# Design review: a minibinder for Immunity protein 50

The target is Immunity protein 50 of a polymorphic toxin system from Kitasatospora.

Target sequence: MAASDWTDHVAGTSELVRLFQGPPPLADLDLLGLLIDERPDSAVTLGFTTTHVPGAPESPAFEDGMNALEFFLVFSDIRGLEIAGWEHTGLRRYEISQVGAGSLNVSMTGDSSHISFSAGSCRVEGLRAYRAAVDSM

Starting binder: GRFQLYLFPMPAEYLDFLPDLDPDDDVDVAIAIDEDGNISVGIIEDGKFDYDDLDKYFEDLDDPEQVEKAEKIAEEFYRERPSFYRRLR

Computed backbone of the complex, before any changes:
Amino acid sequence: MAASDWTDHVAGTSELVRLFQGPPPLADLDLLGLLIDERPDSAVTLGFTTTHVPGAPESPAFEDGMNALEFFLVFSDIRGLEIAGWEHTGLRRYEISQVGAGSLNVSMTGDSSHISFSAGSCRVEGLRAYRAAVDSM
Amino acid sequence: GRFQLYLFPMPAEYLDFLPDLDPDDDVDVAIAIDEDGNISVGIIEDGKFDYDDLDKYFEDLDDPEQVEKAEKIAEEFYRERPSFYRRLR
């Protein structure tokens, strides 16, 4: 079978795929940050934003001057978390791959940074359009 | 333990108690909230961060006034994300 994109392994991606007219190229998005939350179950959340959304002209969410999109990837049931370095602009290589039913291997790699973990699942949360203050401040 | 750890950039202007930051740049911070709700903040310089040695990053502030200011910033971020170009509320 053809190779899968990362959205094949992530729940709740249909609107995101429509807005990007395909799998969002994570390396081209702005990384908002990373949250590790161990309460009550281990979770890792990655936040992304961008002002480049190919499907925005056709979306009601981008009316009234909305020019940016924000969404989060929430990974659950985390195992083997390793973080060596952190650079929000330098983490450019993203790999999200399925290793078997209900298991994902995730890595984020930059020049001096490497983050990796396994997760039981991943979903999109917090997808919203907003007005970034690029021109008004 | 049971904690949260945030790794994210924030505008350097919010960290005006630290010298030698360019106010037009973002800096990477680490914010930890422990099981008792205590908040710690550290600056990640040159991308250097080691998850297995977290205490090293949160106790480098020598001035109690700087520590208190950093903790107030972390508390604000925990409830809301400070951003001039995004609406988080």

All structures and binding outcomes here are computed predictions, not measurements.

## Step 1: Phe3Gln, Gln4Glu, Leu5Met, Phe8Thr

Binder Phe3 and Leu5 pair backbones with target Glu38 and Ile36, Gln4 hydrogen-bonds to target Asp37, and Phe8 only grazes the surface. The variant's predicted engagement fades sharply, and the edits are dropped. No reliable pose emerges. Repulsion between the new Glu4 and target Asp37 is plausible, but no edit is isolated.

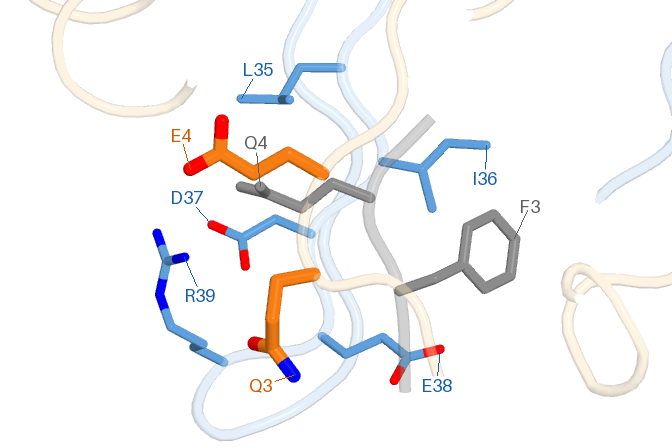
Gln4Glu and Phe3Gln, with old side chains gray and new ones orange, beside target Asp37, Glu38 and Arg39 in blue. The close-ups each come from a single predicted structure, whose polar contacts are dashed; the discussion ignores those that don't recur across predictions.

## Step 2: Glu80Arg

Binder Glu80 sits in a loop with no lasting target contact. Given Glu80Arg, predicted binding stays level, so the starting design stands. Arg80 also makes no lasting contact, which probably explains why reversing the charge matters little here.

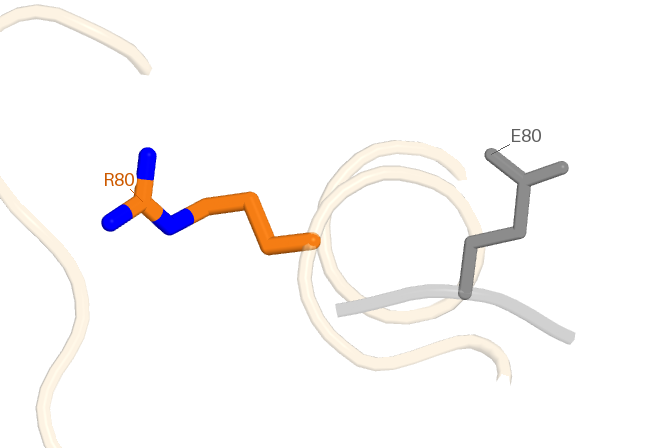
Glu80Arg, with the old binder laid onto the new pose and no target residue near enough to draw.

## Step 3: Asp50Leu

Binder Asp50, in a loop, only brushes target Ile83. Asp50Leu seems highly unfavorable to predicted binding and is discarded. The complex cannot be placed reliably, so contacts offer no explanation. Aspartate may help shape the loop that presents binder Phe49 and Tyr51.

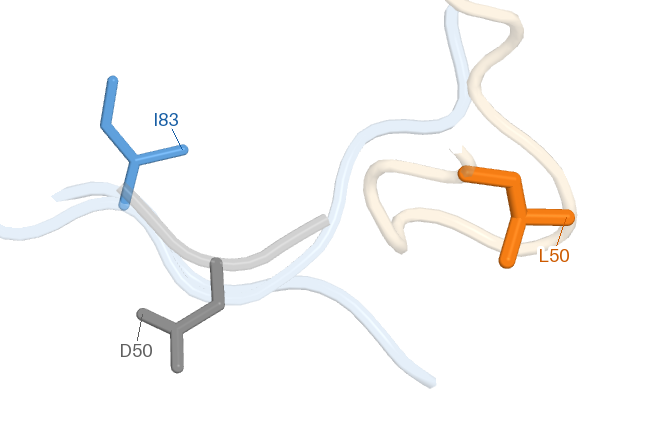
Asp50Leu near target Ile83, with the variant laid onto the earlier pose.

## Step 4: Leu7Ala, Tyr51Val, Tyr78Phe, Tyr85Phe

Binder Leu7 nestles among target Leu34, Ile83 and Trp86, and Tyr51 covers target Ile36, Leu81 and Ile83. Binder Tyr78 hydrogen-bonds to target Arg39, while Tyr85 has no regular partner. With these edits, binding is expected to fall far below the best design so far, which stands. No dependable pose remains. Shrinking two side chains on a hydrophobic patch is a likely cause.

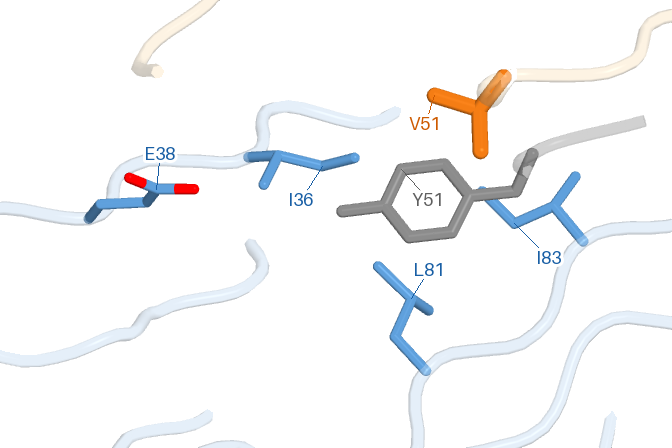
Tyr51Val beside target Ile36, Glu38, Leu81 and Ile83.

## Step 5: Leu7Phe

Leu7, on the binder's first strand, pairs backbones with target Leu34 and touches target Ile83 and Trp86. Once Leu7Phe is introduced, the modelled interaction weakens, so leucine stays. The ring keeps the same partners, but the pose shifts and binder Tyr51 loses its backbone bond to target Ile83. The site seems too tight for the ring.

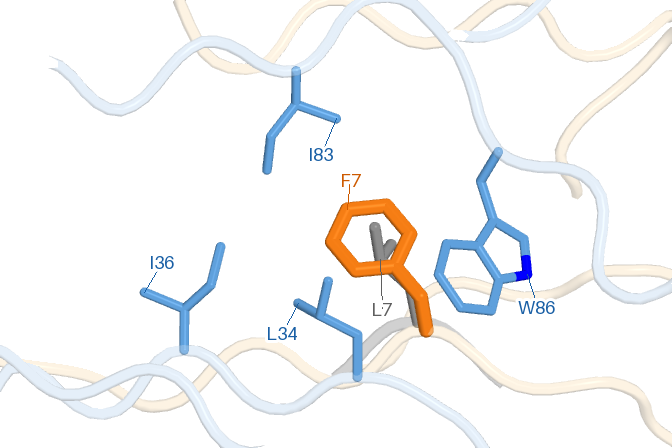
Leu7Phe among target Leu34, Ile36, Ile83 and Trp86.

## Step 6: Tyr6Phe, Phe49Leu, Tyr51Pro, Arg81Asn

Binder Tyr6 rests on target Leu35, Phe49 and Tyr51 pair backbones with target Gly85 and Ile83, and Arg81 skims the area around target Glu70. Predicted engagement fades, and nothing is kept. In a shifted pose, binder Phe6 holds its contact, but both backbone bonds disappear and Pro51 disengages. Proline lacks an amide hydrogen and may disrupt the pairing, though the other edits could contribute.

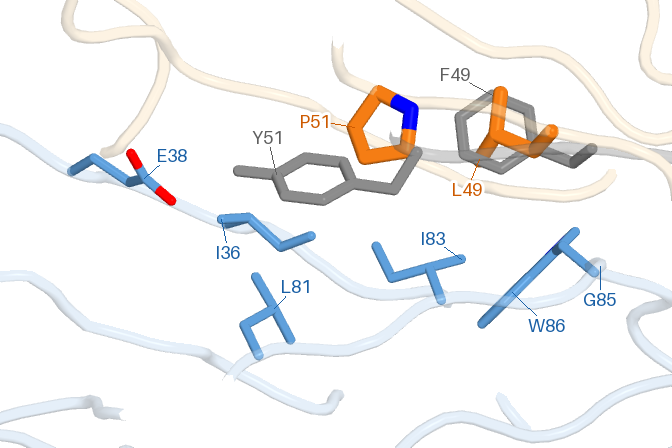
Tyr51Pro and Phe49Leu near target Ile36, Leu81, Ile83 and Gly85.

## Step 7: Phe49Thr

Binder Phe49 lies over target Ile83 and Gly85. Given Phe49Thr, predicted binding drops, and phenylalanine is retained. Threonine hardly reaches this stretch, the pose moves, and the backbone bonds to target Gly85 and Trp86 are lost. A short, branched side chain probably covers too little surface to hold the loop down.

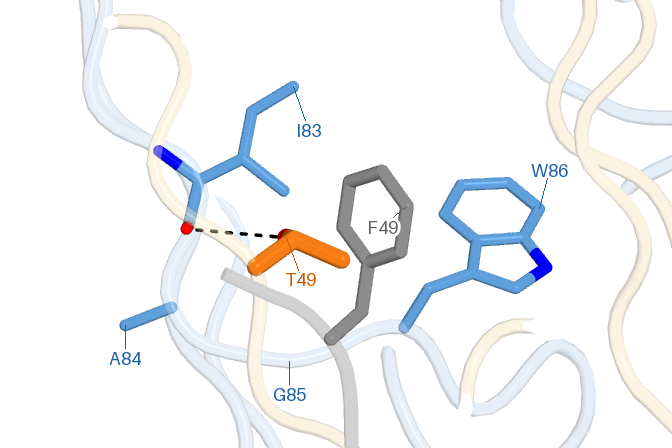
Phe49Thr alongside target Ile83, Ala84, Gly85 and Trp86.

## Step 8: Pro9Arg

Pro9, on the binder's first strand, touches target His88. Pro9Arg seems highly favorable to predicted binding, and the variant becomes the best design so far. Arg9 contacts target His88 and Thr89, and its backbone hydrogen-bonds to that histidine. Binder Asp28 trades its earlier hydrogen bonds for one to the backbone of target His88. Freeing the backbone amide and extending the side chain may both help, as no salt bridge from Arg9 appears.

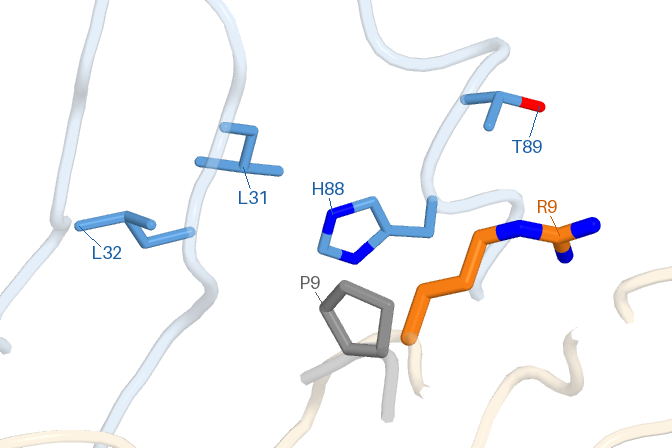
Pro9Arg beside target Leu31, Leu32, His88 and Thr89.

## Step 9: Ile44Leu, Phe49Tyr, Arg81Met, Leu88Ser

Binder Ile44 touches target Trp86, Phe49 covers target Ile83 and Gly85, Arg81 now forms a salt bridge with target Glu70, and Leu88 meets target Thr51. Binding is expected to decrease greatly relative to the best design so far, which stands. The pose shifts, the salt bridge and those side-chain contacts vanish, and binder Arg9 loses its bond to target His88. The damage appears spread over several sites.

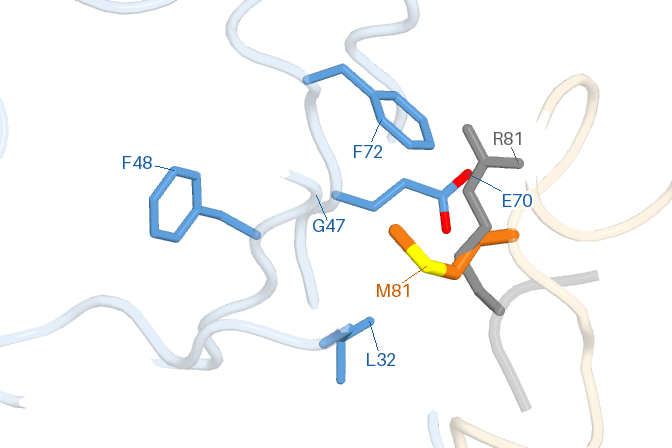
Arg81Met near target Leu32, Glu70 and Phe72.

## Step 10: Leu5Ile, Tyr6Asn, Phe49Trp, Arg81Gln

These binder residues contact target Ile36, Leu35, Gly85 and Glu70, respectively. Once the edits are introduced, the modelled interaction weakens severely, and they are set aside. In the altered pose, binder Ile5 keeps only its backbone bond, Trp49 loses the bond to target Gly85, and Gln81 lacks the salt bridge. Any of these losses could matter.

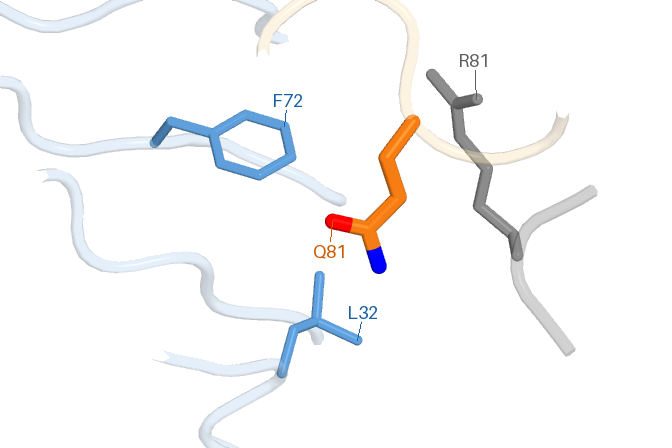
Arg81Gln near target Leu32 and Phe72, with the old binder laid onto the new pose.

## Step 11: Phe3Tyr, Tyr6Glu, Arg9Leu, Ile44Tyr

In order, these binder residues lie against target Glu38, Leu35, His88 and Trp86. Predicted engagement fades steeply, and the variant is rejected. No trustworthy pose is found. Giving up binder Arg9 and placing a charge against hydrophobic target Leu35 are both reasonable suspects.

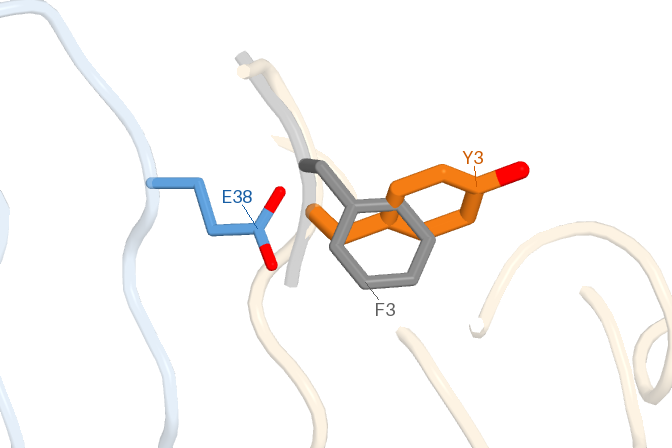
Phe3Tyr beside target Glu38.

## Step 12: Gly47Tyr

Gly47, in a binder loop, makes a backbone hydrogen bond with target Trp86. Given Gly47Tyr, computed binding drops, so glycine stays. Tyrosine preserves the bond and reaches target Glu87, but binder Leu7 leaves target Ile83, Arg9 leaves target Thr89, and Asp28 loses its bond to target His88. The added bulk seems to unsettle more valuable contacts.

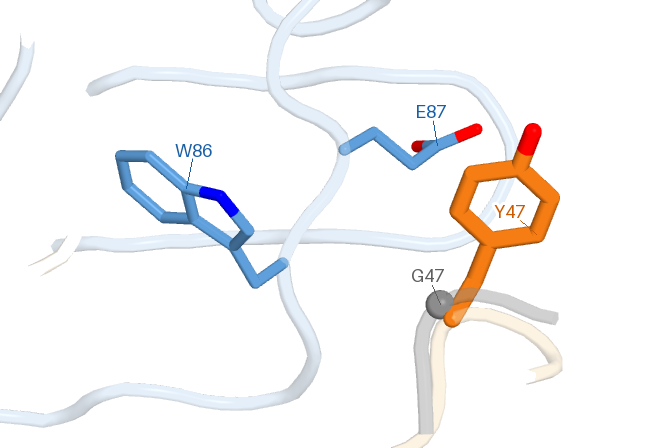
Gly47Tyr next to target Trp86 and Glu87.

## Step 13: Phe49Met

The ring of binder Phe49 spans target Ile83 and Gly85. Placed in the best design so far, Phe49Met seems strongly unfavorable to predicted binding and is not adopted. Methionine retains the backbone bond but loses the packing, and binder Asp28 parts from target His88. Together with the threonine result, this suggests that the site needs a broad, flat side chain.

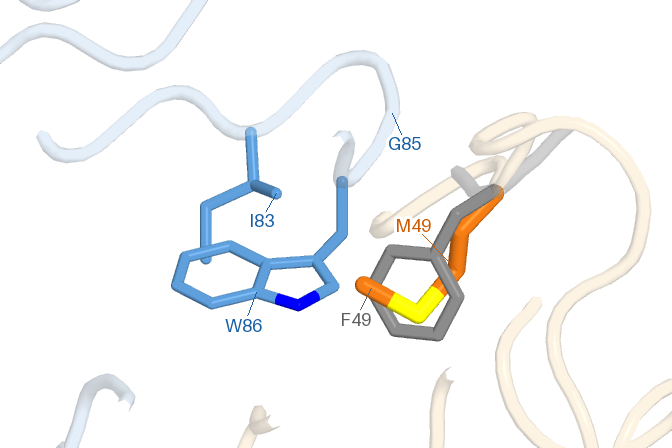
Phe49Met beside target Ile83, Gly85 and Trp86.

## Step 14: Gln4Tyr, Tyr6Glu, Phe8Gln, Ile44Asn

Binder Gln4, Tyr6 and Ile44 contact target Asp37, Leu35 and Trp86, respectively, while Phe8 makes only glancing contact. Binding is expected to decrease sharply, leaving the best design so far unchanged. There is no credible pose to inspect. Making three largely hydrophobic strand residues polar may harm both the interface and the binder's fold.

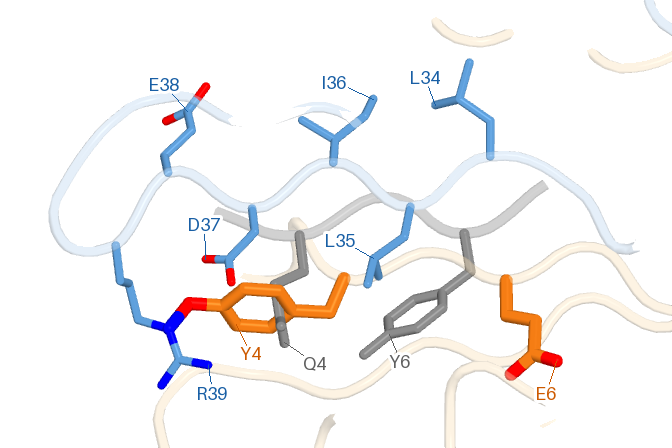
Gln4Tyr and Tyr6Glu along target Leu34 through Arg39.

## Step 15: Phe77Tyr

Phe77, on the binder's helix, leans against target Leu32 and Gly33. Once Phe77Tyr is introduced, the predicted interaction persists essentially unaltered, and the edit is not carried forward. Tyr77 has no stable contact, while binder Arg2 gains one with target Glu38. The helix contact may be minor, or its loss may be offset.

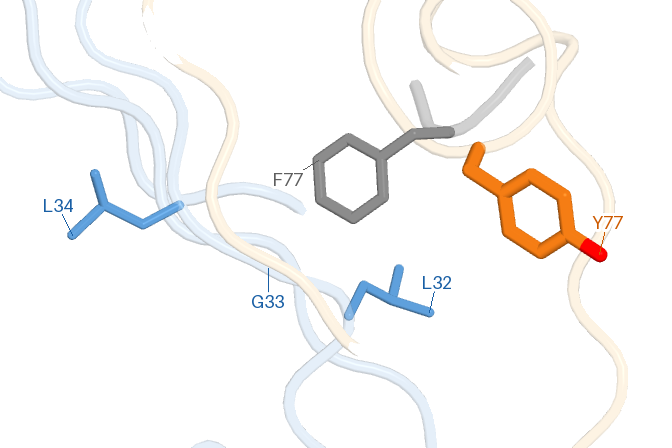
Phe77Tyr near target Leu32, Gly33 and Leu34.

## Step 16: Phe8Tyr

Binder Phe8 lightly brushes target Leu32, Gly33, Trp86 and His88. The Phe8Tyr variant's predicted engagement fades, so phenylalanine remains. Tyrosine makes the same faint contacts, while binder Tyr51 loses its backbone bond to target Ile83. The local contacts do not explain the decline.

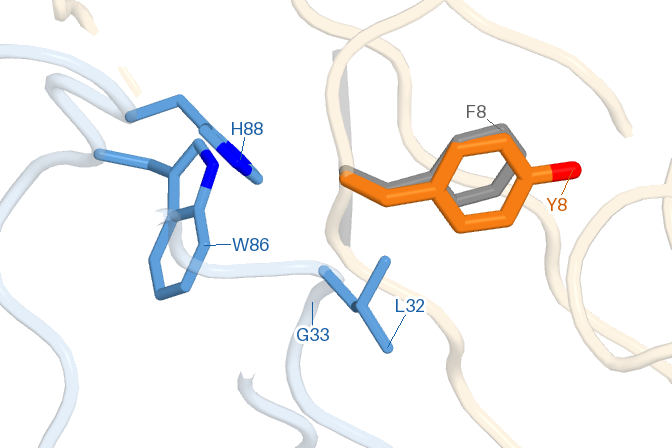
Phe8Tyr among target Leu32, Gly33, Trp86 and His88.

## Step 17: Leu7Ala, Asp28Asn, Phe77Tyr, Phe84Leu

Binder Leu7 sits among target Leu34, Ile83 and Trp86, and Asp28 meets target Trp86 and His88. Binder Phe77 touches target Leu32 and Gly33, and Phe84 has no consistent partner. Given these edits, predicted binding drops heavily, and none is kept. The pose is unresolved. Since Phe77Tyr alone is neutral, suspicion falls on the others, particularly the gap Leu7Ala would leave.

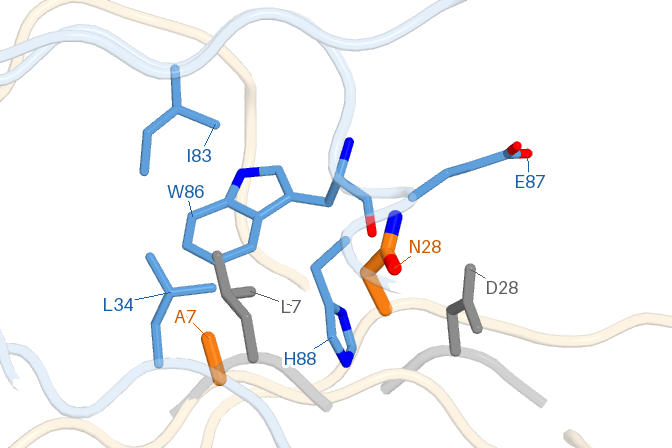
Leu7Ala and Asp28Asn near target Leu34, Ile83, Trp86 and His88.

## Step 18: Ile39Val, Tyr78Phe, Glu80Arg, Pro82Arg

Tyr78, on the binder's helix, now touches target Leu35, while binder Ile39, Glu80 and Pro82 have no lasting contacts. The combination seems favorable to predicted binding, and all four edits are carried forward. In a shifted pose, binder Phe78 reaches target Leu35, Thr45 and Phe72, and Arg80 lies against target Tyr130 despite the like charge of target Arg128 nearby. Binder Val39 and Arg82 stay unengaged, and Arg81 loses its packing with target Glu70 and Phe72. Removing the hydroxyl may let the ring settle into a mostly nonpolar patch, but no single edit can be credited.

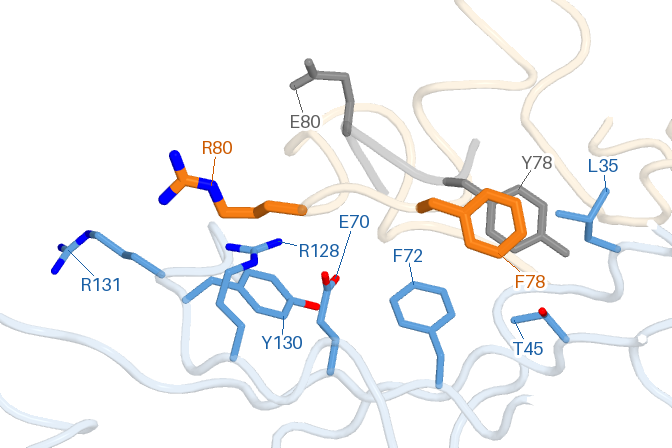
Tyr78Phe and Glu80Arg near target Leu35, Thr45, Phe72, Arg128 and Tyr130.

## What the target wants from a binder

The best design overall combines Pro9Arg, Ile39Val, Tyr78Phe, Glu80Arg and Pro82Arg, and is predicted to bind far better than the start.

Final binder: GRFQLYLFRMPAEYLDFLPDLDPDDDVDVAIAIDEDGNVSVGIIEDGKFDYDDLDKYFEDLDDPEQVEKAEKIAEEFFRRRRSFYRRLR

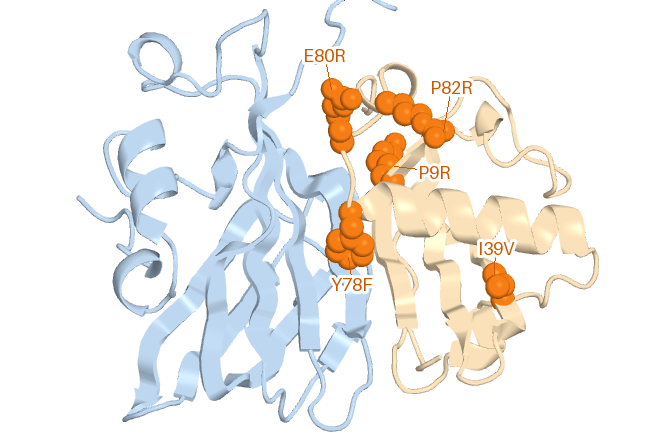
The final complex, with the target pale blue, the binder pale orange and side chains that differ from the start as orange spheres.

The predictions favor backbone pairing along two stretches of the target. Binder Phe3, Leu5 and Leu7 pair with target Glu38, Ile36 and Leu34, while binder Gly47, Phe49 and Tyr51 pair with target Trp86, Gly85 and Ile83. Hydrophobic side chains, including binder Ile44 and Tyr51, cover the adjoining surface. Single edits support leucine over phenylalanine at binder position 7, glycine over tyrosine at 47, and phenylalanine over threonine or methionine at 49.

The clearest predicted gain is at binder position 9, where arginine offers a free backbone amide and a long side chain beside target His88 and Thr89. A nonpolar ring at binder position 78 and arginine at 80 are favored only as part of a group.

The predictions argue against adding bulk at binder positions 7 and 47 and, on evidence from combined edits only, against shrinking Leu7 or Tyr51 or placing a charge at position 6. They also warn against assuming that lightly contacting residues are free to change, since Asp50Leu and Phe8Tyr each weaken modelled binding on their own.